Client: How does a small binder grip a surface where greasy methionine, leucine and isoleucine side chains lie among charged groups and exposed backbone? My target is a META domain-containing protein from Moraxellaceae.

Target sequence: MKHYWVWMLLPFCLWSCSTERTLTVKKPIPSAVPPVKARVMQVGEPTTTSEIKVYGYIPDSFENSAWQFMQVNGHRLATGDLAPVIRFTYGQLSGTTGCNVYNARYHRDGLWLNVFALKMGIQPCDSLLEQQMLIHTAISQVRSVRIIQSNNYLALLDANNKLLAELKPVKVKEGS

Starting minibinder: DEKKEAIEKFINLGLNFLPSLMNNQGWGDLYSVVVAYTLEGDLYYPVIVSPDLPEEGKEFLKNFFRSFKKSVKKFVKRLQ

Structure prediction before any mutation:
């Protein structure tokens, strides 16, 4: 019995030298999660310790609007010259991650948002790589939008109505 | 457990991001990568590229993983 256990341990020790190594190979998840029909009863219960977010409807001006990402998945993003922004223009969206420009197409039906054909630049992003990955995640996972009534921020929600991102309104530039 | 889970979530941001950008360029079938990490935030990323991958694609992969390695290390330090 003792010899079998020693034998099993020796190959493992030679492989990993007390440092845990995890090889992770994940295929890209297709972005084709179908839009879910209205989730009438998915309003979350308010918590006693959290600020309650009251969501309003999206105005028609959304189709020519610009926004600055303030946070994604709880991570605050850069402000000032490196601030990531998004502009919606009648079925086309574009912006910057602070590092690279991006564009995509979208279809909106009320609160539901389907984003597709996302293209993003490939310039090196050293210190802004994390921010760029967060922006990519938010755009890739968004399935609906809301206006937060308390501050007029835009909320991006995923397929499970979880908050992905909060964006503040910014001045719309003329042209696309 | 919590630390491992947090590190893997961060790594998954990159593993969802990289293929999307490679596919946008038409390079989705021209590379293969395996990612391994330690709880100290060290990243290992053996990458194999097809001879058909253009130099721009090879340069993008080099730049991505150089920056991603640094980002993982910084992320793990923030967990302390």
């Amino acid at each position: 019995m003792k010899h079998y256990w020693v034998w099993m341990l020796l190959p493992f020790c030679l492989w990993s030298c007390s440092t845990e190594r995890t090889l992770t190979v994940k295929k890209p998840i297709p972005s084709a999660v179908p839009p879910v029909k209205a989730r009438v009863m998915q309003v979350g219960e308010p918590t006693t310790t959290s600020e309650i977010k009251v969501y309003g409807y999206i105005p028609d001006s959304f189709e020519n609007s610009a926004w600055q990402f303030m946070q994604v998945n709880g991570h605050r993003l850069a402000t000032g010259d490196l601030a990531p922004v998004i502009r919606f223009t009648y079925g086309q969206l574009s912006g910057t991650t602070g590092c690279n420009v991006y564009n995509a197409r979208y279809h909106r039906d009320g609160l539901w948002l389907n984003v597709f054909a996302l293209k993003m630049g490939i310039q090196p992003c050293d210190s802004l790589l994390e921010q760029q990955m967060l922006i990519h995640t938010a755009i890739s996972q968004v399935r609906s939008v809301r206006i937060i009534q308390s501050n007029n921020y835009l909320a991006l929600l995923d397929a499970n109505n979880k908050l992905l991102a909060e964006l503040k309104p910014v001045k719309v530039k003329e042209g696309s | 457990d919590e630390k491992k889970e947090a590190i893997e979530k961060f790594i998954n941001l990159g593993l969802n991001f990289l293929p999307s950008l490679m596919n946008n360029q038409g390079w989705g079938d021209l590379y293969s990568v395996v990612v391994a990490y330690t709880l100290e935030g060290d990243l290992y990323y053996p990458v194999i590229v097809s001879p058909d991958l253009p130099e721009e694609g090879k340069e993008f992969l080099k730049n991505f993983f150089r920056s991603f390695k640094k980002s993982v290390k910084k992320f793990v330090k923030r967990l302390q």

Consultant: The starting design meets that surface mainly with two helices. All structures and binding effects here come from computation, not measurement. Each trial is compared with the baseline, the best design so far.

Client: Weaker or stronger: the binder with K4Q and L21D?

Consultant: Much weaker, by prediction. Binder Leu21, in the first helix, rests against target Ile122, while Lys4 has no regular partner. The variant cannot be placed reliably, but a charge beside that isoleucine is a plausible cost.

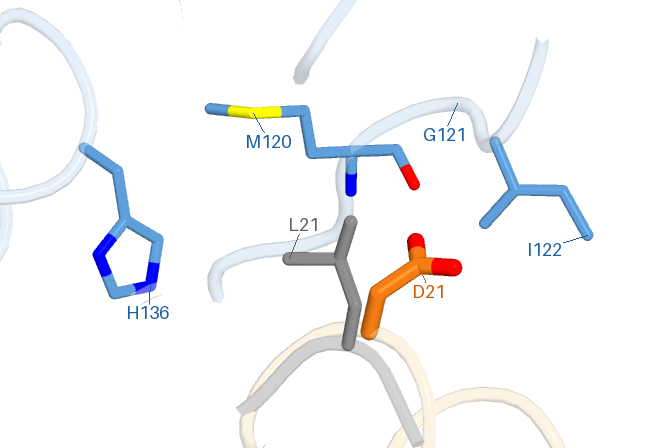
L21D overlaid on the earlier pose near target Met120 and Ile122, with the old side chain gray, the new orange and target residues blue. In every panel, a dashed line is a polar contact in that particular model; the text goes by what most predictions agree on, which may be fewer bonds.

Client: Does the N63M, F68L variant lose affinity?

Consultant: Yes, predicted affinity falls. In the binder's second helix, Asn63 meets target Pro124, and Phe68 covers target Leu129 and Met133. Leucine may cover less, though there is no dependable pose to check.

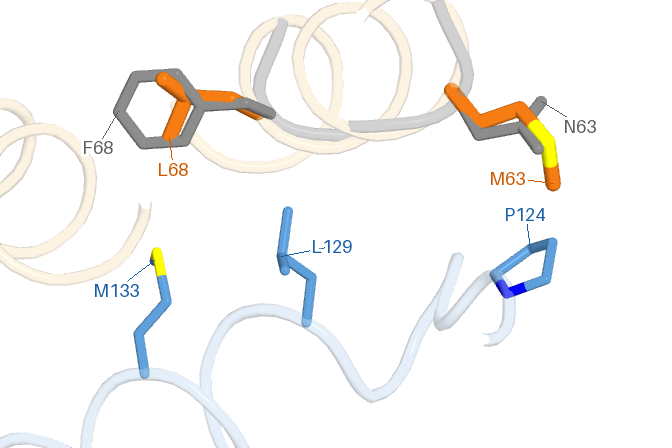
F68L and N63M overlaid on the earlier pose, with target Pro124, Leu129 and Met133.

Client: How should V33M with F64W rank against the baseline?

Consultant: Far below it in predicted binding. Binder Phe64 sits against target Leu129, whereas the strand residue Val33 only grazes the target. Tryptophan may be too bulky, but the new arrangement is uncertain.

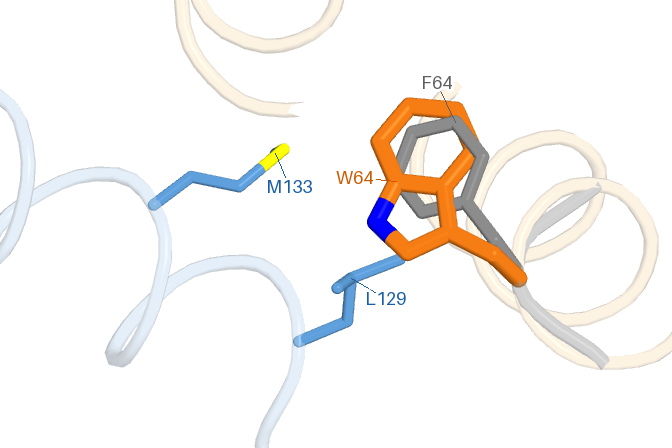
F64W overlaid on the earlier pose, with target Leu129 and Met133.

Client: Say what Y44E and F60I do to the interaction.

Consultant: They are predicted to loosen it. Binder Tyr44 makes no lasting contact, but Phe60 lies against target Ile122. No reliable pose emerges, so blaming the lost ring is an inference.

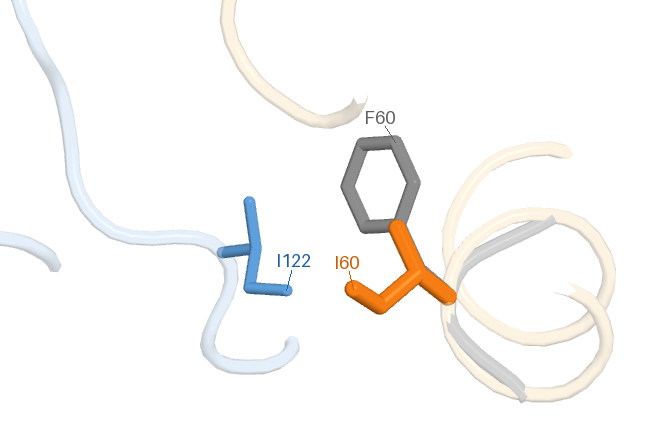
F60I overlaid on the earlier pose, with target Ile122.

Client: Weaker or stronger with S20F and N63R?

Consultant: Much stronger, as modelled, and both substitutions enter the baseline. Binder Ser20 hydrogen-bonds to target His136; Phe20 gives up that bond but spreads across target Leu118, Lys119, Met120 and His136. Binder Arg63 keeps the contact with target Pro124. As the pose shifts, binder Phe17 gains target Met120 and Leu129. Burying more nonpolar surface probably helps, although neither substitution is tested alone.

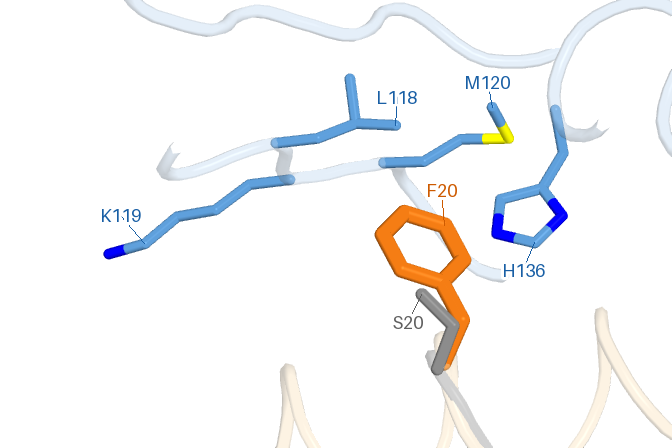
S20F with target Leu118, Lys119, Met120 and His136, the old binder overlaid on the new pose.

Client: Do L15T, N16D, N24Q and T38D cost affinity?

Consultant: No, predicted affinity rises, and all four carry forward. Binder Asn24 hydrogen-bonds to the backbone of target Leu118 and Met120; the longer Gln24 keeps only the Met120 bond and still leans on target Lys119. Binder position 15 loses a backbone hydrogen bond to target Arg21, Asp16 remains marginal, and Asp38 has no partner. The shifted pose brings binder Leu13 onto target Leu134, which may help, but the contacts do not clearly explain the gain.

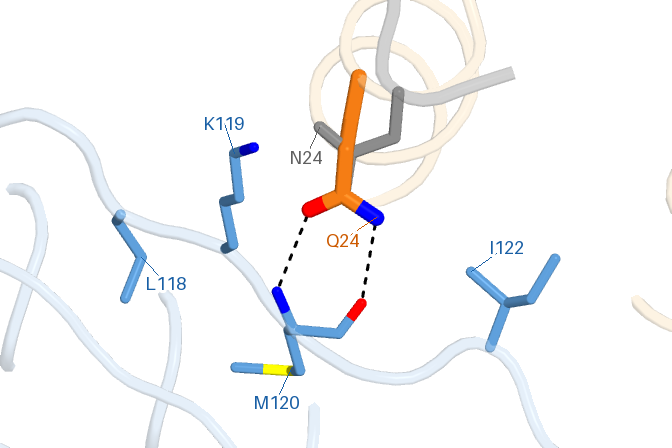
N24Q with target Leu118, Lys119 and Met120.

Client: Where does the D16G, P19M, Q24E, S32L variant rank?

Consultant: Far below the baseline in expected binding. Binder Glu24 retains the bond to target Met120, the other new residues make no stable contact, and binder Leu13 leaves target Leu134. Glycine might weaken the first helix, or glutamate might be costly to shield from water.

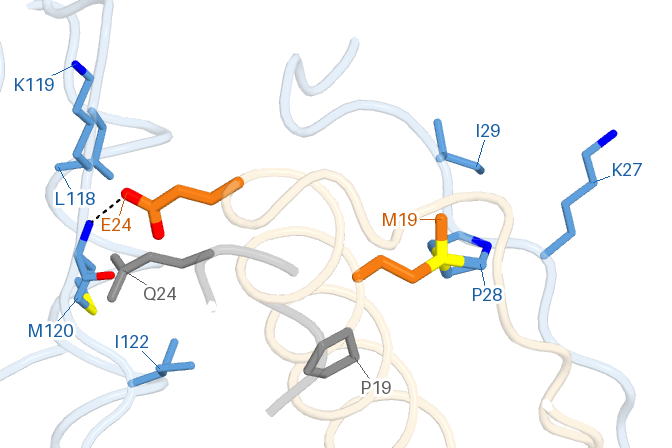
Q24E and P19M with target Pro28, Lys119 and Met120.

Client: What do N12M, F17V, S50I and R63Y do to the interaction?

Consultant: They loosen it greatly in the prediction. Binder Phe17 spans target Met120, Leu129, Gln132, Met133 and His136, while valine reaches only Met133 and His136. Binder Tyr63 still meets target Pro124, and Met12 and Ile50 lack partners. The missing central ring is the likeliest cause.

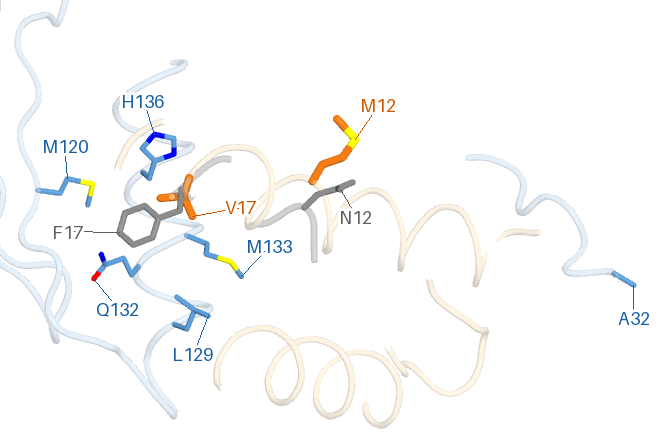
F17V and N12M with target Met120, Leu129, Gln132, Met133 and His136.

Client: Weaker or stronger with F10W, D16N, V33Y and P46K?

Consultant: Much weaker, as computed. Binder Trp10 keeps phenylalanine's contacts with target Glu130 and Met133 and adds His75; the other substitutions hardly touch the target. However, binder Leu13 loses target Leu134, and binder Phe68 loses target Leu129. The larger ring may gain its contact by displacing others.

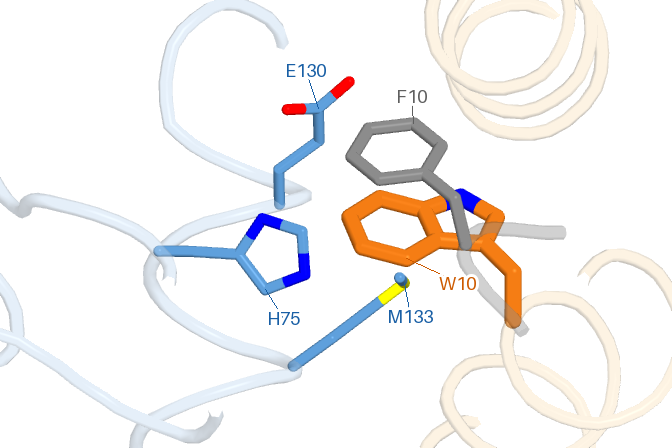
F10W with target His75, Glu130 and Met133.

Client: Does the L21F, V35L, S50H, F68L variant lose affinity?

Consultant: Yes, a large loss is predicted. Binder Phe21 still meets target Ile122, but Leu68 no longer reaches target Leu129, and binder positions 35 and 50 lose faint contacts. Binder Phe10 and Phe17 also lose some packing. Both variants containing F68L fare worse, which suggests that this ring matters.

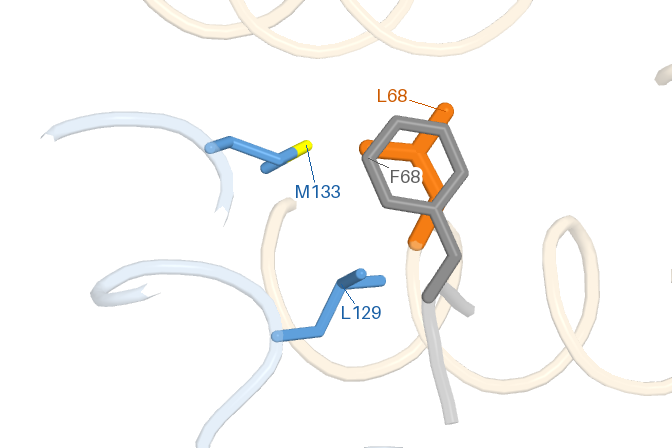
F68L with target Leu129 and Met133.

Client: How does N12E with S67N rank?

Consultant: Below the baseline in modelled binding. Binder Ser67 only brushes target Asp126 and Leu129; asparagine contacts both and hydrogen-bonds to Asp126. Binder position 12 stays unengaged. The added contacts do not explain the loss, though they come with a different pose that may fit less well overall.

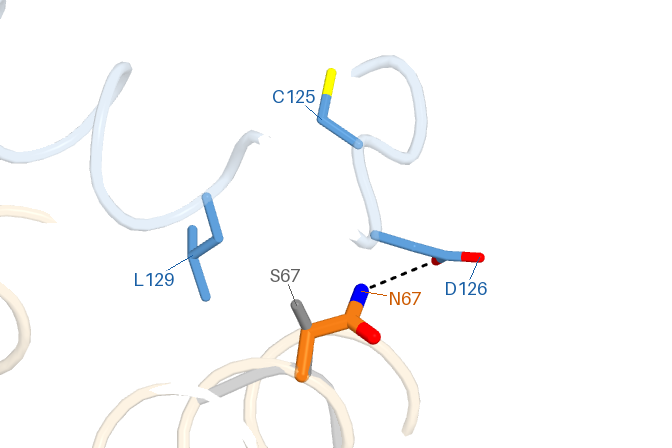
S67N with target Asp126 and Leu129, the old binder overlaid on the new pose.

Client: Say what T15I and S71K do to the interaction.

Consultant: They are expected to loosen it sharply. Binder position 15 trades a glancing contact with target Leu23 for packing against Val25, and binder position 71 moves from grazing target Glu130 to lying on Leu129. Meanwhile binder Phe68 loses target Leu129, and binder Phe10 loses target Met133. The lysine may be competing with a better-suited ring.

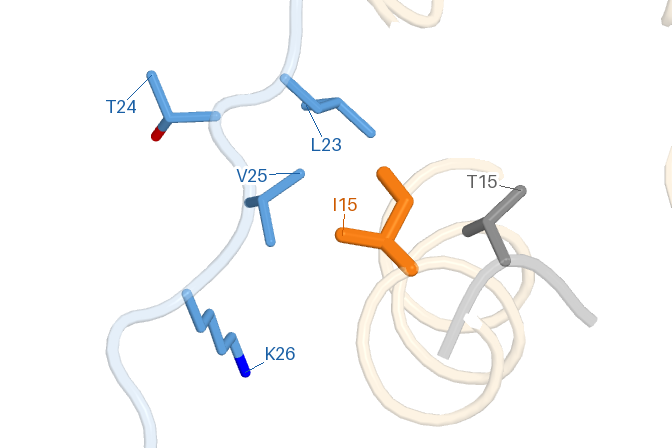
T15I with target Leu23 and Val25.

Client: Weaker or stronger with G14V, F17Y, Q24D and V49M?

Consultant: Much weaker by prediction, with no trustworthy pose. Binder Gly14 lies near target Met133, where valine could crowd it, and tyrosine adds a hydroxyl to binder Phe17's largely nonpolar surroundings. Aspartate lacks the side-chain amide that can donate a hydrogen bond to target backbone. Binder Val49 is peripheral, but the causes cannot be separated.

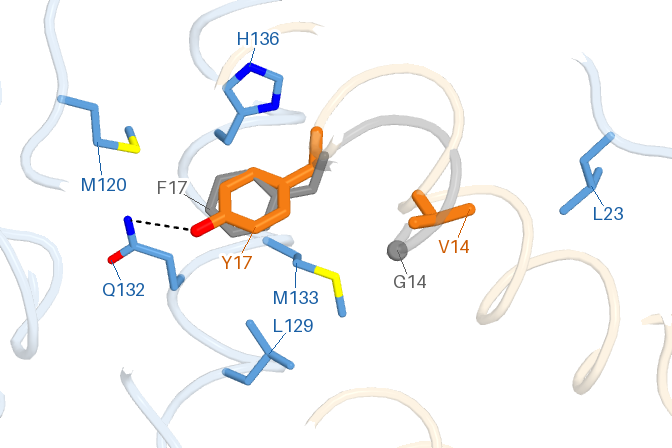
F17Y and G14V with target Met120, Leu129, Met133 and His136.

Client: Is affinity lost with Q24E and V33Y?

Consultant: Yes, computed affinity drops steeply. Binder Glu24 keeps glutamine's contacts with target Lys119 and Met120, while Tyr33 loses only a slight touch on target Leu23. Contacts explain little here. An acid near backbone carbonyls could be unfavorable despite the neighboring lysine, but V33Y also appears in another losing variant.

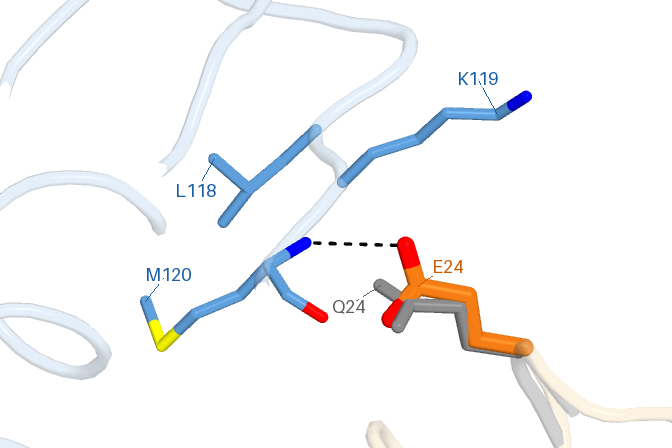
Q24E with target Leu118, Lys119 and Met120, the old binder overlaid on the new pose.

Client: Where do L18E, Q25N, V34K and F75Y together rank?

Consultant: Far below the baseline in predicted binding, and without a reliable placement. Binder Gln25 touches target Ile122, and binder Phe75 skims target His75. Binder Leu18 and Val34 have no stable target contact, so charging them may disturb the binder's own fold.

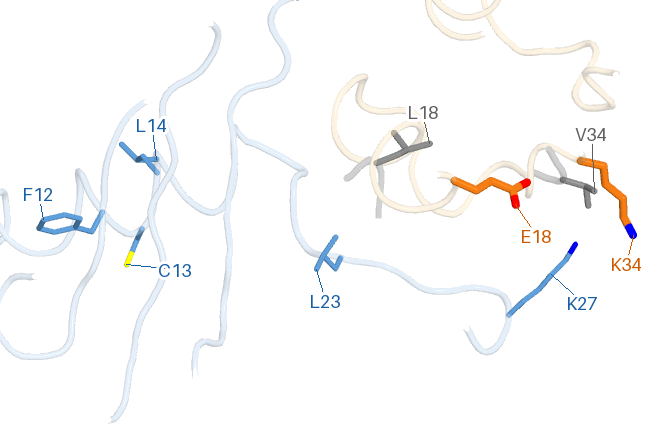
V34K and L18E with target Phe12, Leu14, Leu23 and Lys27.

Client: What do G14R, L18W, V34N and F75S do to the interaction?

Consultant: They loosen it greatly, as modelled. Binder Arg14 forms a salt bridge with target Glu130 and lies on Met133, while the other new residues make little or no contact. Yet binder Phe10 and Leu13 both lose target Met133. The salt bridge may not repay that lost packing.

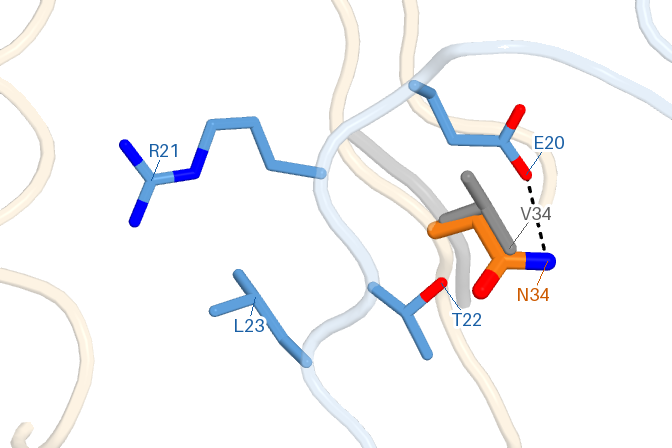
V34N with target Thr22 and Leu23, the old binder overlaid on the new pose.

Client: Which design is best overall?

Consultant: The one carrying S20F and N63R plus L15T, N16D, N24Q and T38D. Its predicted binding is far better than the start's, and its interface is modelled with confidence.

Final sequence: DEKKEAIEKFINLGTDFLPFLMNQQGWGDLYSVVVAYDLEGDLYYPVIVSPDLPEEGKEFLKRFFRSFKKSVKKFVKRLQ

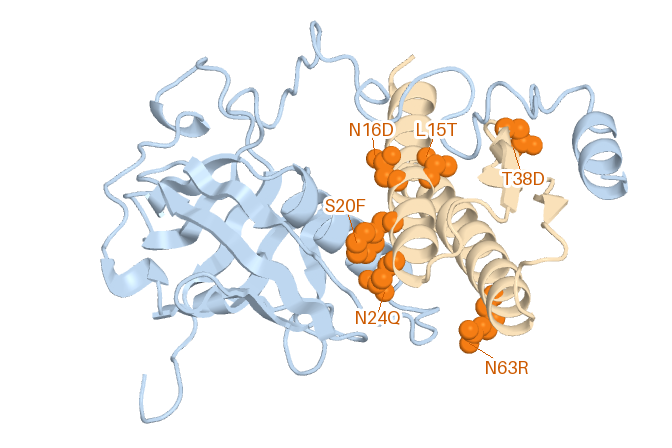
The final complex, with the target pale blue, the binder pale orange and side chains that differ from the start as orange spheres.

Client: What does this target want from a binder?

Consultant: The predictions favor a broad nonpolar face. On the binder's first helix, Phe10 and Leu13 cover target Met133, while Phe17 and Phe20 span target Met120 and His136. Binder Leu21 and Phe60 hold target Ile122, and binder Phe64 and Phe68 cover target Leu129. At the edges, the favored design has a neutral amide, Gln24, bonding to target Met120's backbone, and Arg78 pairing with target Glu130.

Because substitutions come in groups, the cautions are inferences. The predictions disfavor shrinking or enlarging those phenylalanines, placing acids at binder positions 21 or 24, adding bulk at binder Gly14, and gaining new contacts at the expense of packing on target Leu129 and Met133.